# Fitting a two-helix minibinder to a recombinase domain

A phenylalanine sat at the end of a helix in the target, its aromatic ring in contact with both helices of a 63-residue minibinder. That target was a resolvase/invertase-type recombinase catalytic domain-containing protein from Bacillota.

Target sequence: MKAVYYYRGRTGSAGFLLPEDMALLKRLFAHGSLPPKAQLRGKRCWLYLRVNTNNPAADEIGISGQDTYLRQFAEENSLQIVGVYKDYMCGWDLRRPSLRFLAREAAEKKMDYILSCKQDRIYRGHDLRGLLQYEDHMHALGVDILYPFEQD

Starting binder: SEIEALARLVAAGREYISEETKSVKKLMKKDPERGRPALKVLKRNQKKLKDMEEELEEMKAAQ

Predicted structure:
């Protein structure tokens, strides 16, 4: 029998989470831990930068700032930057060309890490299972997505 | 529905954060060196929950 987790909603609703749902929450909330510097040294990374095309008020400054922070992180950890993708699309579509491109590059063994400032650069929508499926797919291809500034 | 699924996840996430808060407070008393990284993770997770709550409200408003 699988373990279940009980919860009670603010509006009085209550229920049980299946182990799969709790595992989803744990992964979502646990993401953002960084490997030690020794593990990162010499590894290859892509930088992923994203701003929303429909509200571009700070887009170029936002892209420039993301680029600066991620390059600084890569240098501090002796990562080799092998590519940069600047994406000018909203973050609620997991099927956007940038994410498919990165998966293709990963399948060809062209990087070890993707650096994104925060998880919401990769995806800011309601399909949280889809996000984790994408991360699992990349991990199976040998690529982990790192979020160095998630906590800032 | 997608809204109902996200609402369930938000409710469960609130409970997860409540338990994590208790665990982090206990760890901060016992071993602050290990507690401070755990507190950072807690703060990040609180923000993720807030983002999920905002997304749920946006989905309801678009209905």
């Amino acid at each position: 029998m699988k373990a279940v987790y009980y919860y009670r909603g603010r509006t009085g609703s209550a229920g049980f989470l299946l182990p799969e749902d709790m595992a989803l929450l744990k992964r979502l909330f646990a993401h953002g831990s960084l490997p030690p510097k020794a593990q990162l040294r010499g590894k290859r990374c892509w930088l992923y930068l994203r701003v929303n095309t429909n509200n571009p008020a700070a887009d170029e400054i936002g892209i420039s700032g993301q680029d600066t922070y991620l390059r600084q992180f890569a240098e501090e950890n002796s990562l080799q930057i092998v590519g940069v993708y600047k994406d000018y699309m909203c973050g609620w579509d997991l099927r956007r060309p940038s994410l498919r491109f990165l998966a293709r590059e990963a399948a060809e063994k062209k990087m070890d890490y993707i650096l994104s400032c925060k998880q919401d650069r990769i995806y800011r929508g309601h399909d949280l299972r889809g996000l984790l499926q994408y991360e699992d797919h990349m991990h199976a291809l040998g690529v982990d997505i790192l979020y160095p500034f998630e906590q800032d | 529905s997608e809204i109902e699924a996200l609402a369930r996840l938000v409710a469960a996430g609130r409970e997860y954060i409540s338990e994590e808060t208790k665990s982090v407070k206990k760890l901060m008393k016992k071993d602050p060196e290990r507690g401070r990284p755990a507190l950072k993770v807690l703060k990040r997770n609180q923000k993720k929950l807030k983002d999920m709550e905002e997304e749920l409200e946006e989905m309801k408003a678009a209905q």

Every structure and binding outcome here came from computation, and none was checked by experiment.

On the binder's first helix, L9 rested against target L24 and L25, while binder Y16 and I17 met the phenylalanine, F29. The second helix ran past the same ring and on toward target H126. A script chose substitutions in the binder, and each mutant was compared with the parent sequence, meaning the best design up to that point.

## Mutant 1: R44Q

The change was R44Q, and the predicted effect was a looser hold on the target. On the second helix, arginine had hydrogen-bonded to the backbone of target F29 and A30 and leaned on target H31 and Q151. The shorter, neutral glutamine may have lacked that reach, though the mutant gave no reliable bound structure to inspect. The parent sequence stayed.

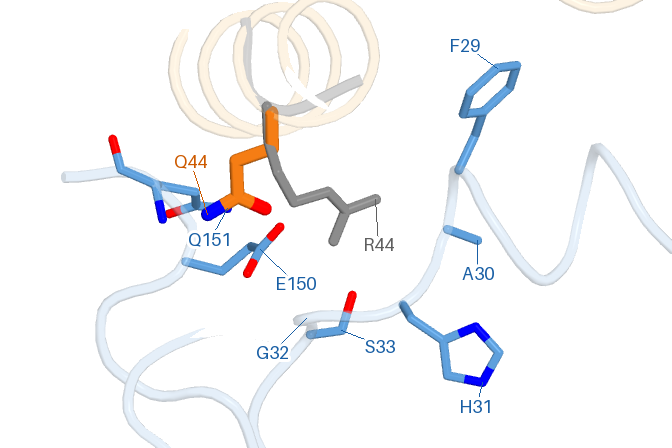
R44Q overlaid on the parent's pose near target F29, A30, H31 and Q151, with the old side chain gray, the new one orange and target residues blue. Each close-up shows one of several predicted models, with close polar atoms joined by dashes; some don't hold up in repeat predictions, and the text doesn't count them.

## Mutant 2: E2M, K48I, E54F

In silico, the affinity of the E2M, K48I, E54F mutant declined, and it was set aside. Of the original residues, only K48 had steadily engaged the target, bonding to its L28 backbone and touching its F29. Isoleucine's side chain cannot donate a hydrogen bond, which made K48I a suspect, but it was not tested alone and the mutant could not be placed with confidence.

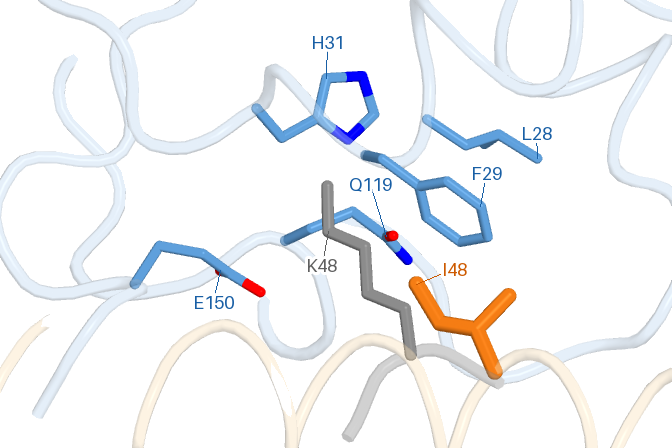
K48I beside target L28, F29, Q119 and E150.

## Mutant 3: L6Y, K47R, K60R

In the model, L6Y, K47R and K60R rendered the binder stickier toward the target. None of these positions had made steady contact before. Now Y6, on the first helix, lay against target H126 and L128. On the second, R47 hydrogen-bonded to the backbone of target E150 and Q151, despite the positive charge of target K118 nearby. Binder R60 remained unengaged, so the added reach of tyrosine, arginine or both probably supplied the gain. All three were carried forward.

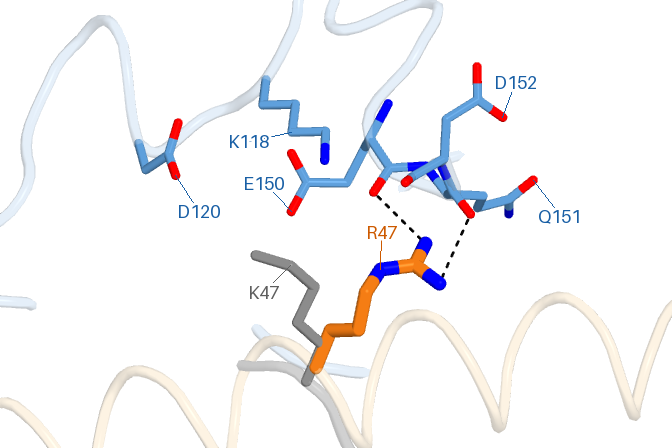
K47R among target K118, E150, Q151 and D152.

## Mutant 4: R47N, M52I

R47N and M52I, when placed in the parent sequence, shifted predicted binding unfavorably and were dropped. No dependable complex emerged. Asparagine may have been too short to keep arginine's bonds to the target backbone, and branched isoleucine may have fitted poorly where flexible methionine had settled against target L28 and L128.

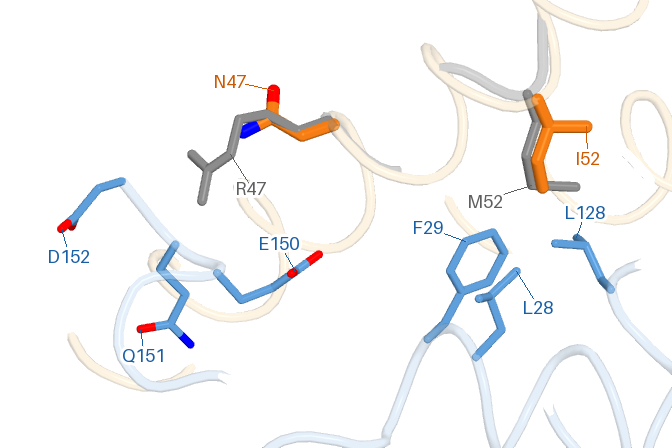
M52I and R47N overlaid on the parent's pose, with target L28, L128, E150 and Q151.

## Mutant 5: Y16R, N45M, M59R

Y16R, N45M and M59R were flagged by the prediction as probably much looser than the parent sequence, which was kept. Binder Y16 and N45 had both touched target F29, with N45 also bonding to its backbone, and binder M59 had rested on target H126. The mutant's position was uncertain, but it plausibly suffered from putting charges at packing sites, losing the asparagine amide, or both.

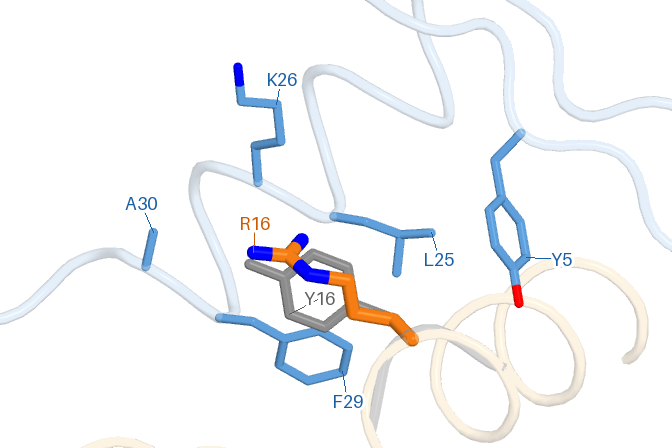
Y16R overlaid on the parent's pose near target L25, K26 and F29.

## Mutant 6: Y6L, N45L, K48R

What Y6L, N45L and K48R did to computed binding was weaken it sharply, leaving no trustworthy bound arrangement. The set removed the tyrosine ring from target H126 and L128 and the amide from the target F29 backbone. It also replaced a lysine that by then hydrogen-bonded to target Q119 and formed a salt bridge with target E150. Any of these could have mattered, and none was retained.

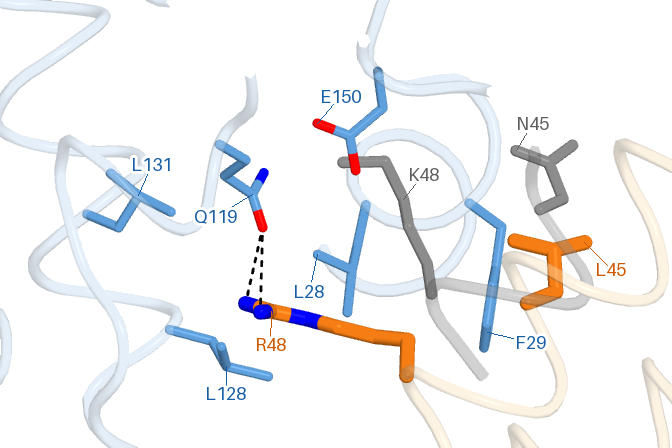
K48R and N45L with target L28, F29, Q119 and E150.

## Mutant 7: L9T

The substitution was L9T, and the modelled hold on the target became far looser. This first-helix leucine had nestled against target L24 and L25. Threonine is shorter, more polar and less comfortable in a helix, so it probably covered that greasy patch badly. The mutant found no convincing placement and was discarded.

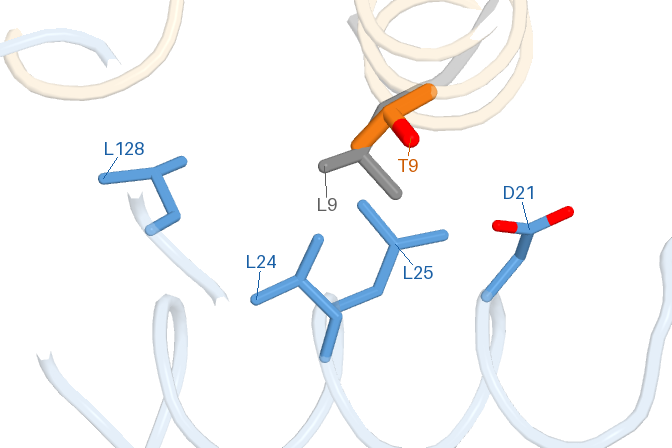
L9T facing target D21, L24 and L25.

## Mutant 8: K40F, N45Y

With K40F and N45Y, computed affinity fell far below that of the parent sequence, which stood. Binder K40 had touched target Q151, while binder N45 had bonded to the backbone of target F29. A bulky tyrosine seemed unlikely to reproduce that small amide's geometry, although K40F may have shared the blame and the complex was too uncertain to tell.

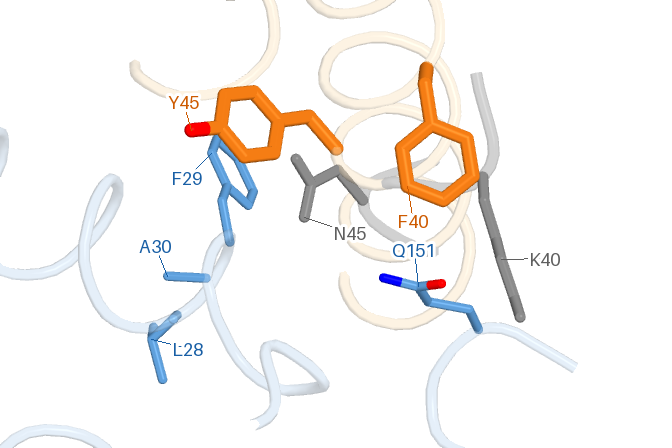
N45Y and K40F near target F29, A30 and Q151.

## Mutant 9: G13A

G13A made the binder stickier in the prediction and joined the parent sequence. Glycine, on the first helix, had only grazed target L25 and F29, whereas alanine made proper contact with F29. Its methyl group probably filled a small gap and may have steadied the helix. Elsewhere, binder R44 gained a salt bridge to target E150, and binder K48 stopped packing against that glutamate.

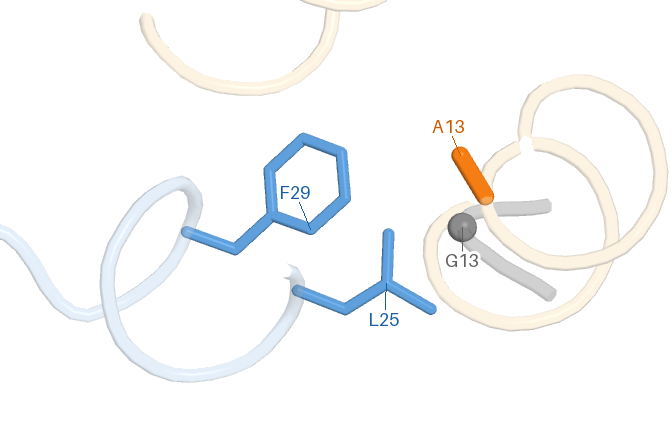
G13A next to target L25 and F29.

## Mutant 10: E2A, R44I

Introducing E2A and R44I moved modelled binding in an unfavorable direction, and neither was kept. Binder E2 had come to hydrogen-bond with target H126, a contact alanine lost, and binder E55 lost its bond to the same histidine. Isoleucine at 44 still touched target H31 and Q151 but gave up arginine's salt bridge to target E150 and its bond to the target L28 backbone. Polar losses at either site could have explained the decline.

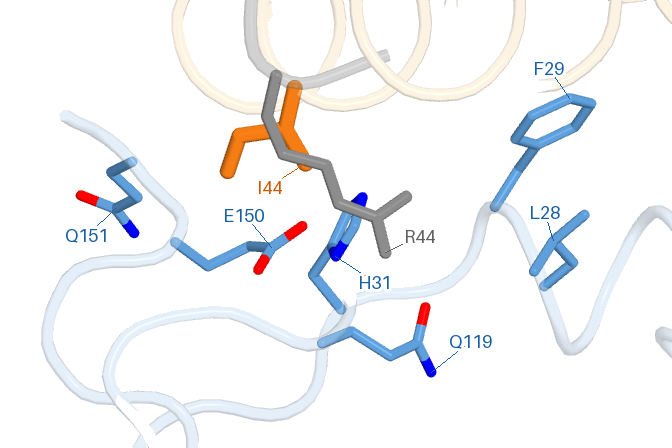
R44I with target L28, H31, E150 and Q151.

## Mutant 11: A12W

A12W was predicted to be probably looser than the parent sequence and went no further. On the first helix, tryptophan kept alanine's contacts with target Y7 and L17 and added target L25. Across the interface, however, binder R44 lost its bond to the target L28 backbone, and binder E55 left target G125. The large ring may have bought local contact by nudging the other helix out of place.

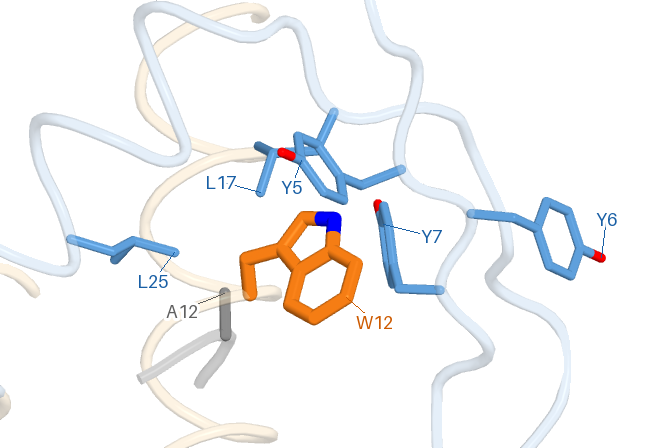
A12W against target Y7, L17 and L25.

## Mutant 12: R8Y, N45V, E55D

R8Y, N45V and E55D greatly weakened predicted binding and were rejected, with no clear bound structure. Binder R8 had only brushed target F16, so the other sites had more to lose. Valine could not offer asparagine's side-chain bond to the target F29 backbone, and aspartate may have fallen short of target H126. Crowding by the new tyrosine also remained possible.

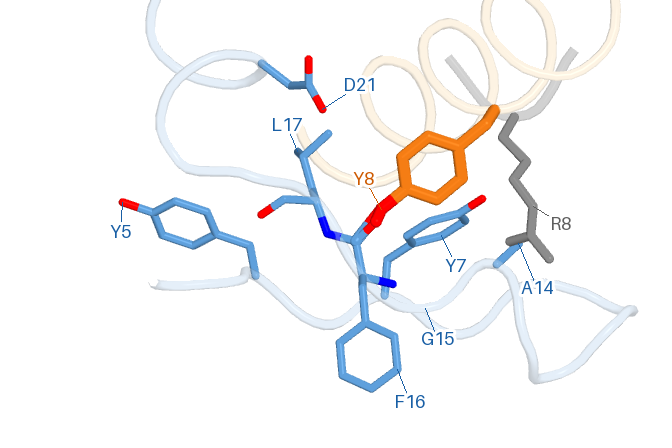
R8Y near target Y7, F16 and D21.

## Mutant 13: A12V, M59A

The changes were A12V and M59A, and the expected hold on the target was much looser. Valine added branched bulk beside target Y7 and L17, while alanine removed the long side chain that had reached target H126. Crowding at 12 would have fitted the tryptophan result, but the mutant could not be reliably positioned and the effects could not be separated. The parent sequence remained.

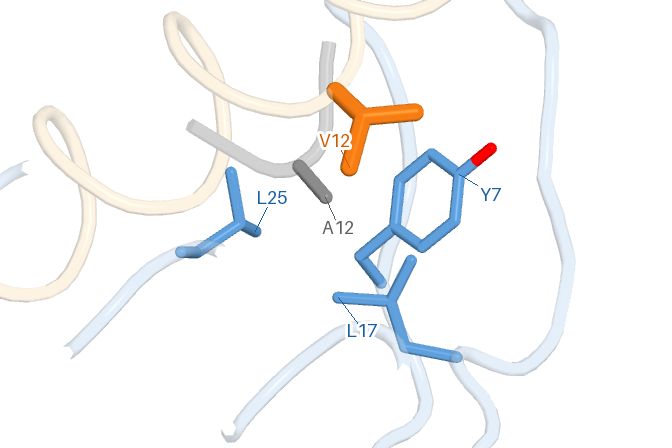
A12V beside target Y7, L17 and L25.

## Mutant 14: I17F

In silico, the I17F mutant's affinity dropped steeply, so isoleucine stayed. It had packed against target F29 from the first helix. Pairing two aromatic rings can look attractive, yet no credible complex formed. Since both side chains are hydrophobic, size or shape was the likely problem.

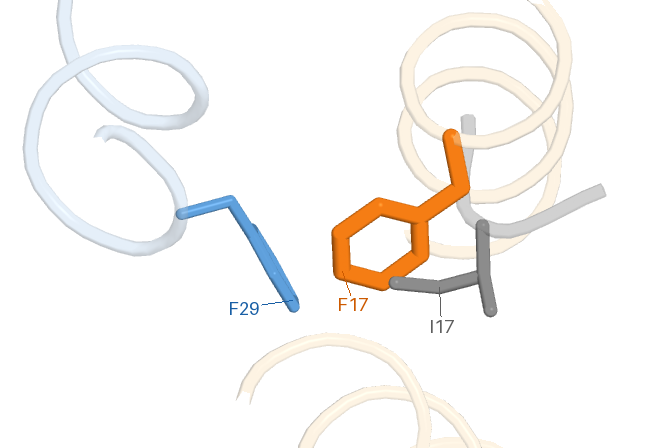
I17F beside target F29.

## Mutant 15: R8T, E55I

As modelled, R8T and E55I rendered the binder far stickier, and both entered the parent sequence. Threonine settled against target Y7, where arginine had merely skimmed target F16. On the second helix, isoleucine gave up glutamate's hydrogen bond to target H126 but packed against target W92 and R124 as well as G125 and H126. Binder E58 also gained a salt bridge to target R124. This loop may have suited a nonpolar partner, though neither substitution was tested alone.

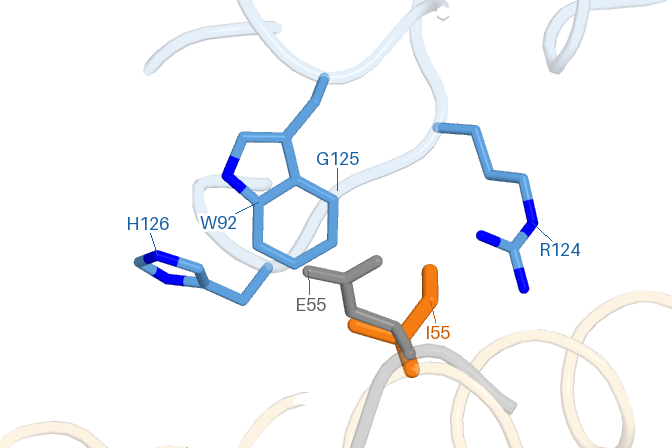
E55I among target W92, R124, G125 and H126.

## Mutant 16: L9A, A11K, R44K

Placed in the parent sequence, L9A, A11K and R44K shifted computed binding unfavorably and were left behind. Alanine at 9 touched target F16 instead of L24 and L25, and lysine at 11 lost the contact with target Y7. Lysine at 44 bonded to the target A30 backbone but lacked arginine's polar links to target L28, Q119 and E150. Given L9T, the missing leucine was a likely contributor.

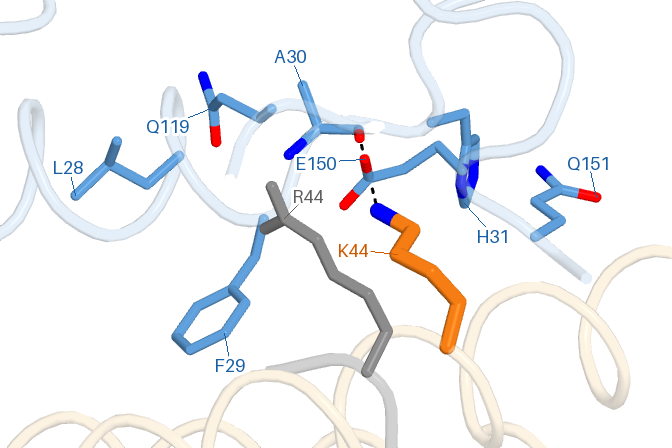
R44K with target L28, A30, Q119 and E150.

## Mutant 17: A12G, V41Q, R44V

A12G, V41Q and R44V came out of the prediction as probably tighter, and this mutant became the parent sequence. Where valine at 41 had simply touched target H31, glutamine hydrogen-bonded to it and to the target A30 backbone. Valine at 44 kept contact with target E150 and Q151 without arginine's polar bonds, while binder K48 picked up the bond to the target L28 backbone. Glycine at 12 hardly met the target. The new hydrogen bonds may have made the arginine dispensable.

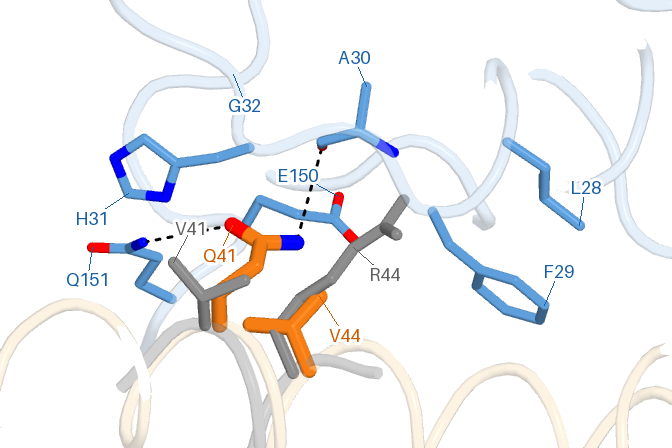
R44V and V41Q near target A30, H31, E150 and Q151.

## Mutant 18: G12I, A13V, D51E

What G12I, A13V and D51E did to predicted binding was weaken it severely, and they were not adopted. Isoleucine reached target Y7 and L17, while valine kept target F29 but lost L25. Binder L9 also slipped off target D21 and L25, suggesting that the extra bulk displaced the first helix. Glutamate at 51 preserved aspartate's salt bridge to target R124 but approached the negative charge of target D120, another possible cost.

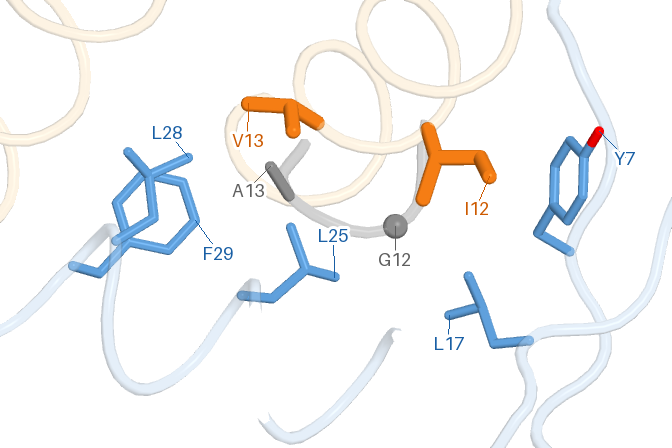
G12I and A13V with target Y7, L17, L25 and F29.

## The resulting design

Mutant 17 was the best design overall, with a confidently modelled interface and far better predicted binding than the start. It carried L6Y, R8T, A12G, G13A, V41Q, R44V, K47R, E55I and K60R.

Final sequence: SEIEAYATLVAGAREYISEETKSVKKLMKKDPERGRPALKQLKVNQRKLKDMEEILEEMRAAQ

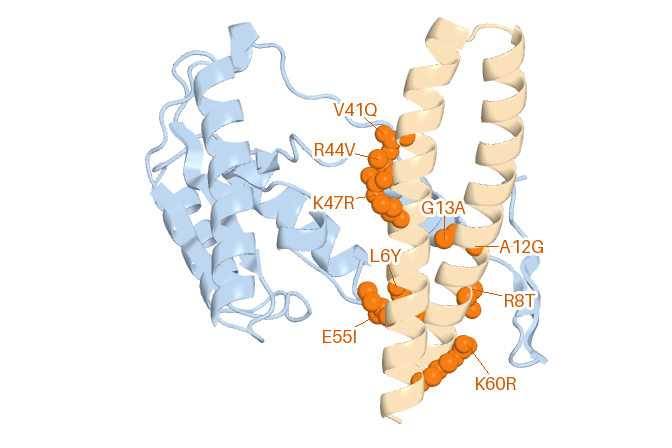
The whole final complex, with the target pale blue, the binder pale orange and side chains that differ from the start as orange spheres.

## What the target wanted from a binder

Against the target helix bearing L24, L25 and F29, the predictions favored closely fitted nonpolar side chains. Single substitutions supported leucine at binder position 9, alanine at 13 and isoleucine at 17, with tyrosine at 16 completing the patch. Position 12 did best when small, as alanine or glycine.

Around the target backbone from L28 to H31, they favored hydrogen-bond donors: binder Q41, N45 and K48. Every mutant that replaced N45 fared far worse, although each carried other substitutions. Mutants replacing binder R44 lost ground except when valine arrived together with Q41 and G12.

At the target loop from R124 to H126, the favored design combined packing by binder Y6, I55 and M59 with acidic side chains: binder E2 for the histidine, and D51, E54 and E58 for the arginine. Binder R47 added a bond to the target E150 backbone. Support for these choices came from grouped substitutions and modelled contacts, so it was less direct.

The predictions argued against a small or polar residue at binder position 9, bulky or branched ones at 12 and 13, phenylalanine at 17, and giving up hydrogen bonds to the target backbone without supplying others.